# Substitutions in a minibinder against an SRPBCC family protein

The target is an SRPBCC family protein from Chloroflexota.

Target sequence: MKQGTFEKQIFIQAEAKKVMAVVSEYSQHHKVHPLIVKVERADAPANILQRYFITDQLQWGPFKFKIKYRADILAITENSVHTEAYQSPNTFVDNMTKVMPAQNGVTLHETVTLKAPDMLFSYAFQQAQTAHEEMLKRIKTFVEKS

Starting binder sequence: GLTEKEAKEQVEGLIVYLQLLLEKVENGTPQGELEIVDKGEPPEPDPDSPAVNIRQLKRMIKLFKETDISPEEAEKLKINV

Folding the sequences together gives this model.
């Protein structure tokens, strides 16, 4: 198992409250995430605030299949969301998302720690950076147009 | 866009990803991310069954190993981590 951390951020011209509503509402993440086709809320144990099972649909040429993973929200504060996700194969993602004041808007900032099998880590780490950068752009577009 | 080198690296990484998923499914370890459909009373074929997933994974691995995938096509081969 290997582990690494990256950070991504984006400026959003909107009120912090509006951005927080979007990033903390996991039942609606299919609106800002291109691959998600289903989000199911599940019962959470006492140490987890909210638990979700998320289904992605992947399509690569003639191939189409679904992948399901667990996302746990550990904490939501006035300006942050702490999430952990458990994905196949043996991949773990810790995400600290913060909404920070900026001139005429906010900075939406993610700190992402990835843990994955040694043979997969380099690929998964690069894919995660690309996916999260795209997700931040989609959140910006969604919030600024609504 | 991707360079030729980046495209090759992405395809190689995707093959590793698919091989690890195949190994998990073949060994009978439930994947939280590969949905194992409840065996209630389904009258229709289940595209998410382990047998279907194994065949599909093997076909994808073979295709990606045997096909020279352009940078443009490689950009479409994304996973969500």
């Amino acid at each position: 198992m290997k582990q690494g951390t990256f950070e991504k951020q984006i400026f959003i011209q909107a009120e912090a409250k509006k951005v927080m509503a979007v990033v903390s509402e996991y039942s609606q993440h299919h609106k800002v995430h291109p691959l998600i086709v289903k989000v199911e809320r599940a019962d959470a144990p006492a140490n987890i605030l909210q638990r979700y099972f998320i289904t992605d649909q992947l399509q690569w040429g003639p191939f189409k299949f679904k992948i399901k993973y667990r996302a746990d929200i550990l904490a939501i504060t006035e300006n942050s969301v702490h999430t952990e996700a458990y994905q196949s194969p043996n991949t773990f993602v810790d995400n600290m998302t913060k909404v920070m004041p900026a001139q005429n808007g906010v900075t939406l900032h993610e700190t992402v720690t990835l843990k994955a099998p040694d043979m997969l880590f380099s690929y998964a780490f690069q894919q995660a950076q690309t996916a999260h950068e795209e997700m931040l752009k989609r959140i910006k577009t969604f919030v600024e147009k609504s | 866009g991707l360079t030729e080198k980046e495209a090759k690296e992405q395809v190689e990484g995707l093959i590793v990803y698919l091989q690890l998923l195949l190994e998990k499914v073949e060994n009978g370890t439930p994947q939280g991310e590969l949905e194992i459909v409840d065996k209630g009373e389904p009258p229709e074929p289940d595209p998410d069954s382990p047998a279907v997933n194994i065949r599909q994974l093997k076909r994808m691995i073979k295709l990606f190993k045997e096909t020279d995938i352009s940078p443009e096509e490689a950009e479409k081969l994304k996973i969500n981590v």

All structures and effects here come from comparing computer predictions, and none has been measured.

1. The starting design is the first template. Its last residue, V81, rests against target L114, A124 and A128, with a backbone hydrogen bond to H132. Is V81H tolerated without loss of predicted affinity? No, predicted affinity falls steeply. The binder can no longer be placed reliably on the target. Histidine is probably too large and polar for this nonpolar site.

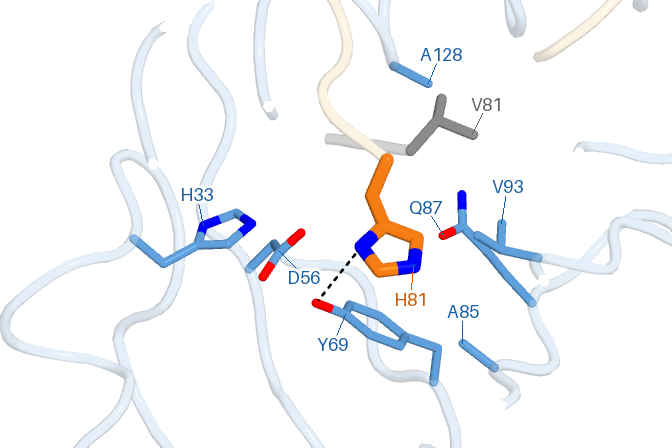
V81H, with the old side chain in gray, the new one in orange and target residues, including H33, Y69, V93 and A128, in blue. Here and below, any dashes link polar atoms that lie close in one sampled model; a bond that most other predictions lack is treated as absent in the text.

2. Binder P30 lies in a loop and makes no lasting target contact. If the P30L variant were built, would it beat the template at binding? Most likely yes, according to the prediction. Leucine only grazes target S88, but binder L21 and L34 gain packing against target I67. Removing the rigid proline may let neighbouring segments settle. P30L joins the template.

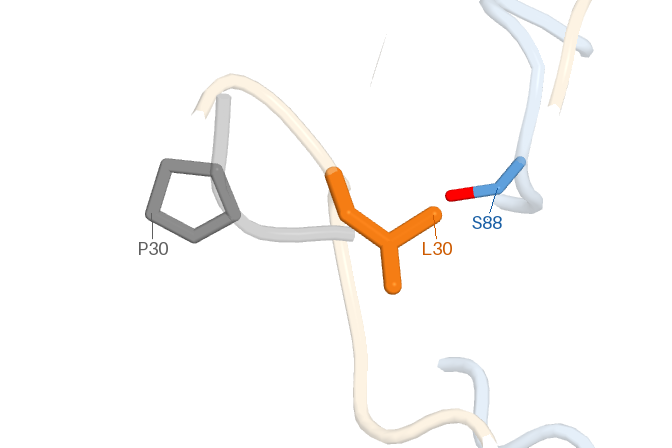
P30L beside target S88.

3. Binder Q10, in helix 1, lightly brushes target Y123 and Q127. Does Q10Y favour or disfavour binding? It strongly disfavours predicted binding. The tyrosine meets target Y123 and Q126 and hydrogen-bonds to Q127, but the binder shifts, losing contacts with target I67 and N90. Making room for the ring seems to cost more than its contacts return.

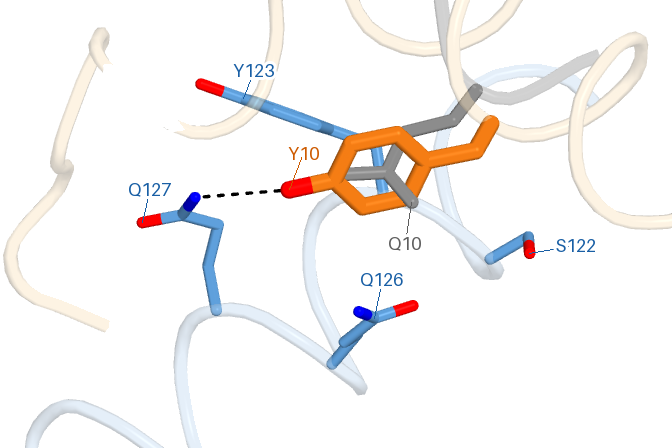
Q10Y with target S122, Y123, Q126 and Q127, the old binder overlaid on the new pose.

4. Binder R59, in helix 2, lies against target F63. Can R59Q be made without losing affinity? No, computed affinity drops. Glutamine scarcely reaches F63, binder L34 leaves target I67, and binder K39 loses its backbone bond to target P62. A longer, positively charged side chain may suit the aromatic ring better.

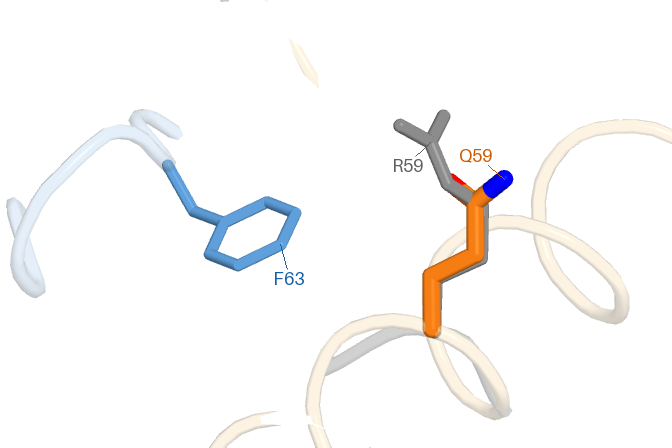
R59Q next to target F63.

5. Binder L21, in helix 1, contacts target F65, I67, S88 and P89. Binder E33, in the strand, holds target K68 through backbone pairing and a salt bridge. Would a variant with L21K and E33Q outdo the template? Probably not; it is predicted to fall far short. The pose moves, K21 only skims the target, and Q33 has no stable partner. Putting charge on a largely nonpolar patch and removing a salt bridge could both hurt, but their shares cannot be separated.

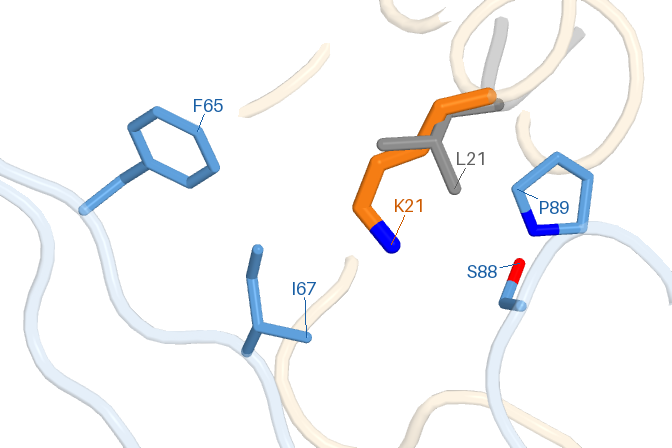
L21K among target F65, I67, S88 and P89.

6. Binder Y17, in helix 1, spans target W60, F65, P89 and L120. Does Y17V help or hinder binding? It greatly hinders modelled binding. Valine keeps target L120 and picks up Y123, but gives up W60, F65 and P89. A small branched side chain apparently cannot bridge this broad hydrophobic surface as the ring does.

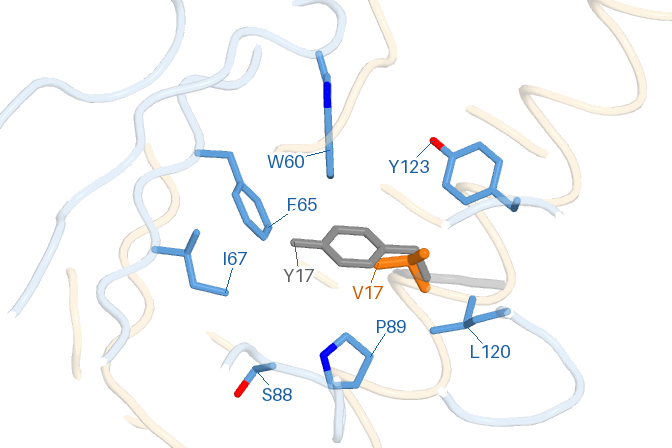
Y17V with target residues including W60, F65, P89, L120 and Y123.

7. In the binder's strand, E35 pairs its backbone with target K66, while binder R59 leans on target F63. Are E35D and R59E tolerated together? No, predicted affinity is reduced. E59 still reaches F63, but D35 loses the pairing. Aspartate's poor fit to strands may contribute, as may the charge reversal at 59; neither is tested alone.

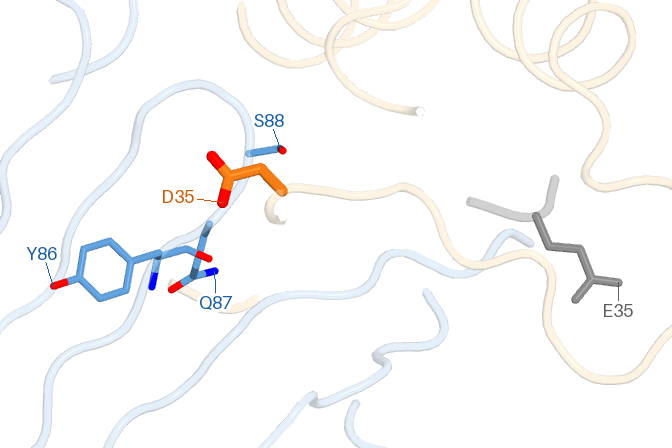
E35D with target Y86, Q87 and S88, the old binder superimposed on the new pose.

8. Binder K24, in helix 1, hydrogen-bonds to target N90. Assuming K24E were built, would it bind better than the template? Most likely yes, as modelled. Glutamate hydrogen-bonds to target S88 and the backbone of N90, and lies against P89. A shorter side chain that accepts hydrogen bonds seems a better match for this target loop. K24E is carried forward alongside P30L.

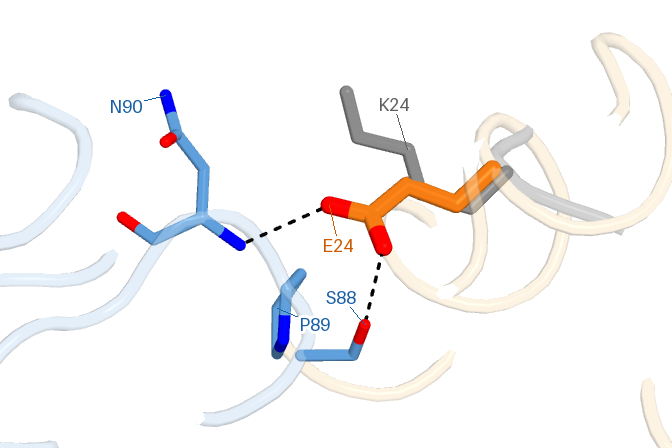
K24E at target S88, P89 and N90.

9. Binder E35 pairs with target K66 through the backbone. Which way does E35A move binding? It weakens predicted binding. Alanine keeps the pairing, and new contacts form with target Q57, Q87 and S88, but binder Y17, L21 and K39 lose contacts with target F65, I67 and P62, respectively. The cost may lie in these distant changes, since the local contact does not explain it.

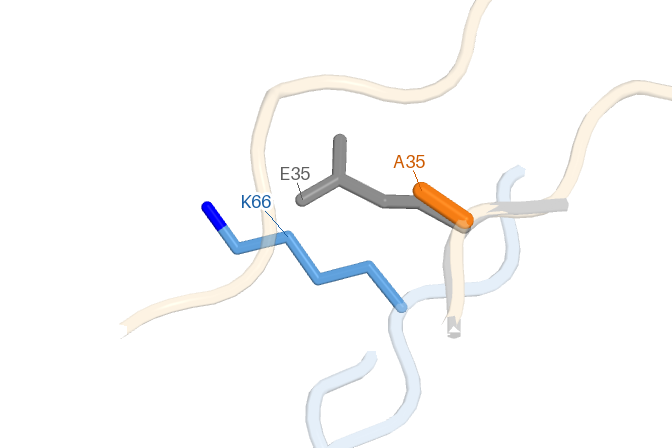
E35A opposite target K66.

10. Binder D38, in the strand, sits against target F63. Is D38Y tolerated without loss of affinity? Yes, with predicted affinity essentially unchanged. Tyrosine covers target P62 as well as F63, while binder Y17 loses target F65. Gains and losses may cancel, and the template keeps D38.

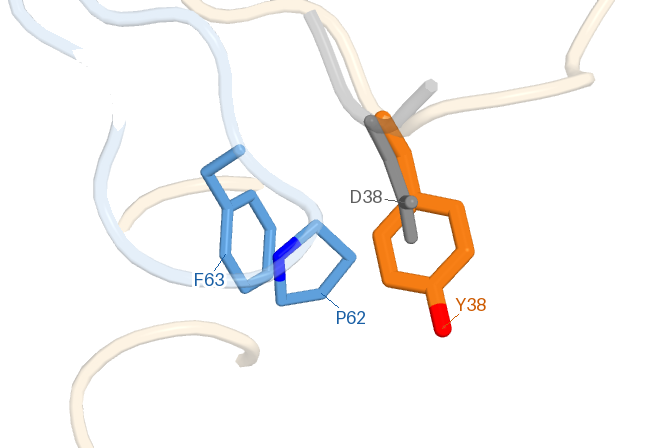
D38Y beside target P62 and F63.

11. Binder V37, also in the strand, shares a backbone hydrogen bond with target K64. Would V37E beat the template? Probably not; the two are predicted to be even. Glutamate keeps the bond and adds packing against K64. The backbone pairing probably matters more here than the side chain, and V37 stays.

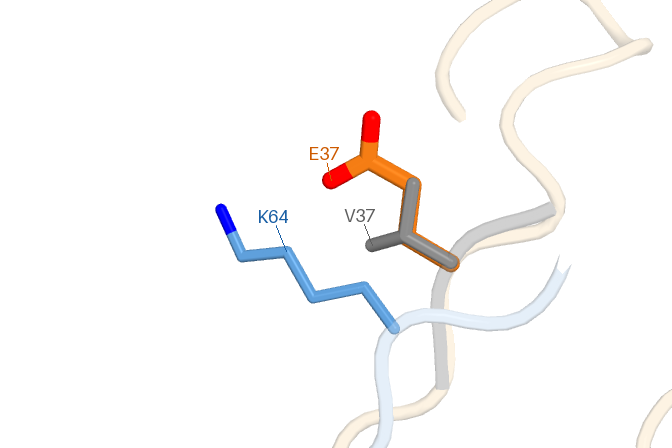
V37E opposite target K64.

12. Binder K78, in the tail, makes only glancing contact with target L58, W60 and Q127. Does K78R favour or disfavour binding? It does neither in the prediction. Arginine also reaches target L35 and T130, but just as faintly. Exchanging one loosely held positive side chain for another seems to matter little, and the template is unchanged.

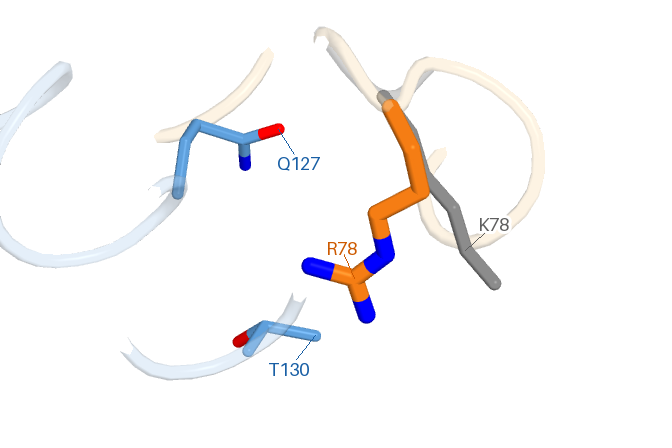
K78R near target Q127 and T130.

13. Binder E35 pairs with target K66, and binder R59 touches target F63. Does affinity survive E35G with R59K? Yes, computed affinity is about level, though the pair is not adopted. Glycine preserves the backbone bond and lysine still meets F63, consistent with a preference for a long, positive side chain at 59. The contacts do not explain why glycine passes here when alanine alone does not.

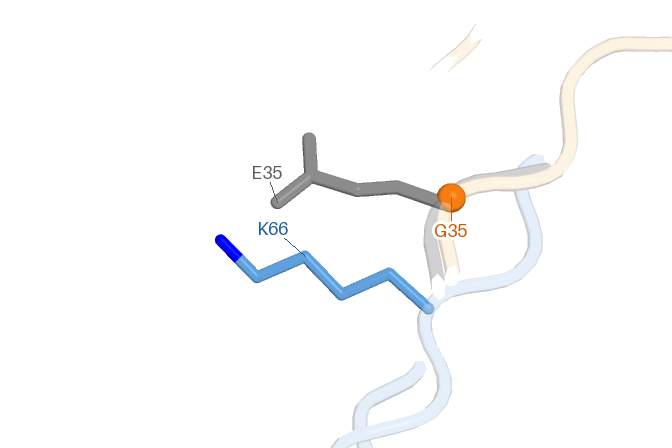
E35G across from target K66.

14. Binder V37 pairs with target K64, and binder K78 brushes target L58, W60 and Q127. If V37E and K78V were combined, would the variant surpass the template? Probably not; predicted binding is similar, and neither is kept. E37 forms a salt bridge with K64 and the V78 backbone bonds to W60, while binder I36 and R59 come off target F63. The salt bridge may be worth little, or the lost packing may offset it.

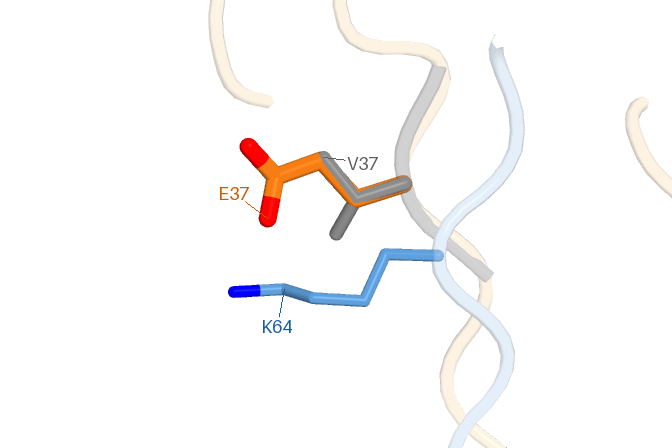
V37E in the double variant, with target K64.

15. Binder I79, in the tail, nestles against target L58, W60, Y123 and Q127. Does I79M strengthen or weaken binding? Neither, by the prediction. Methionine loses L58 but retains the rest, including a backbone bond to Q127. Either hydrophobic side chain appears to fill the site adequately, and I79 remains.

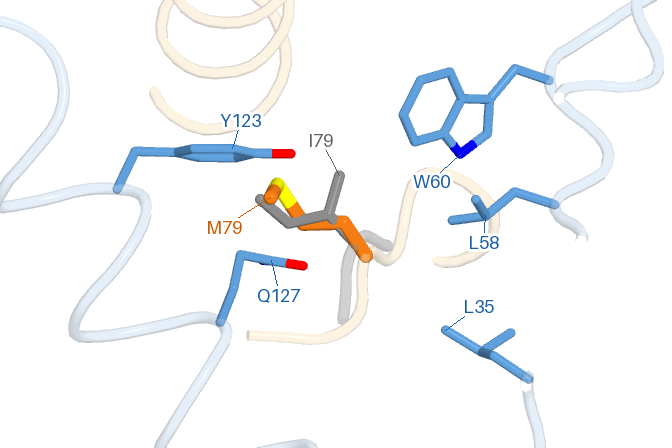
I79M among target L35, L58, W60, Y123 and Q127.

16. Binder D38, in the strand, and L63, in helix 2, both touch target F63. Are D38V and L63Y tolerated without loss of affinity? Yes, and predicted affinity even improves. Both new residues contact F63, and binder Y63 extends to target P62, although binder R59 loses F63 and L21 loses target I67. Valine suits a strand and tyrosine can stack on proline, so either or both may be responsible. Both enter the template.

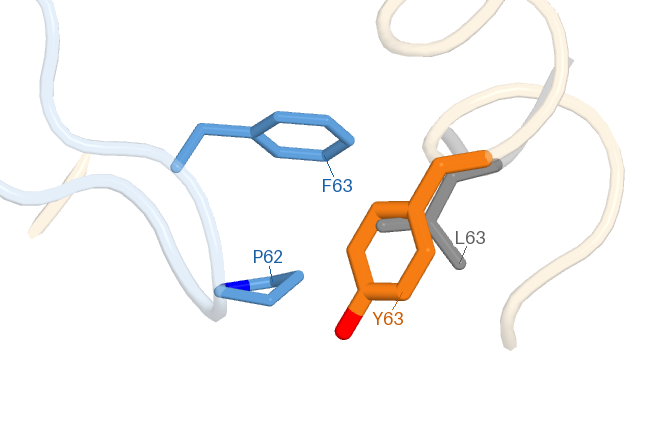
L63Y against target P62 and F63.

17. In helix 1, binder L20 contacts target P89, P117 and L120, and binder L21 contacts target F65, S88 and P89. Would L20Y with L21R bind better than the template? Probably not; it is expected to fall short. Y20 adds target M119, but R21 gives up F65 and P89 while bonding to the S88 backbone. As in round 5, a charge at 21 may spoil nonpolar packing, though neither round isolates it.

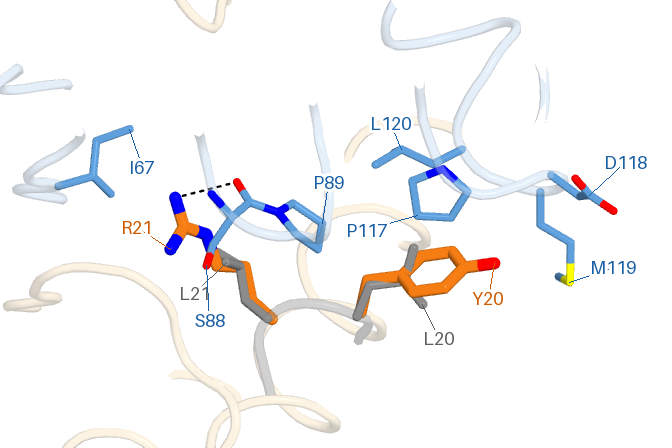
L20Y and L21R with target residues including S88, P89, P117, M119 and L120.

18. Binder V37 still meets target K64 backbone to backbone. Does V37W work for or against binding? Neither; modelled binding is about the same, and valine stays. Tryptophan keeps the pairing and lies along K64, while binder I36 loses target F63. As with glutamate, the side chain seems secondary at this position.

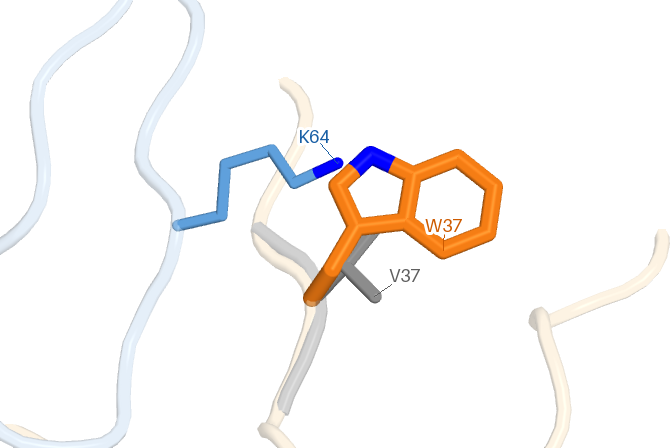
V37W alongside target K64.

The best design in the series is the template from round 16. It carries K24E, P30L, D38V and L63Y, and its predicted binding is far better than that of the start.

Final binder sequence: GLTEKEAKEQVEGLIVYLQLLLEEVENGTLQGELEIVVKGEPPEPDPDSPAVNIRQLKRMIKYFKETDISPEEAEKLKINV

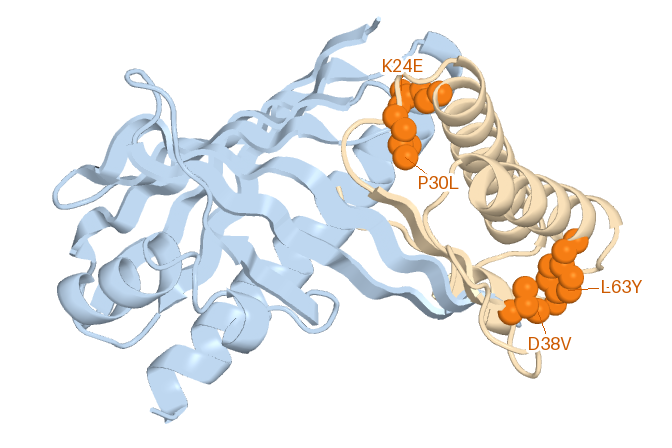
The whole final complex, with the target in pale blue, the binder in pale orange and side chains that differ from the start as orange spheres.

The predictions favour a binder whose helix 1 covers the hydrophobic surface formed by target W60, F65, P89 and L120. That means an aromatic ring at binder position 17 and leucines at 20 and 21, with glutamate at 24 to hydrogen-bond to the target loop from S88 to N90. In the binder loop that follows, leucine at 30 does better than proline, probably indirectly.

The binder's strand and the residue after it pair their backbone with the target: positions 33, 35, 37 and 39 meet target K68, K66, K64 and P62. Glutamate at 33 adds a salt bridge, glutamate is the safest choice at 35, and 37 accepts very different side chains. Around target P62 and F63, the favoured combination is binder V38 with Y63, while arginine, or perhaps lysine, suits 59. Binder L14, M60, F64 and L77 also gather around target W60, though none is varied here. In the tail, 78 is permissive, 79 takes isoleucine or methionine, and 81 prefers small, nonpolar valine to histidine.

The predictions argue most strongly against histidine at 81, a bulky ring at 10 and shrinking the side chain at 17. They also disfavour alanine at 35 and glutamine at 59 and, on the evidence of paired substitutions only, a positive charge at 21. Extra contacts at a substituted residue do not by themselves improve predicted binding, so each has to be weighed against what the rest of the interface gives up.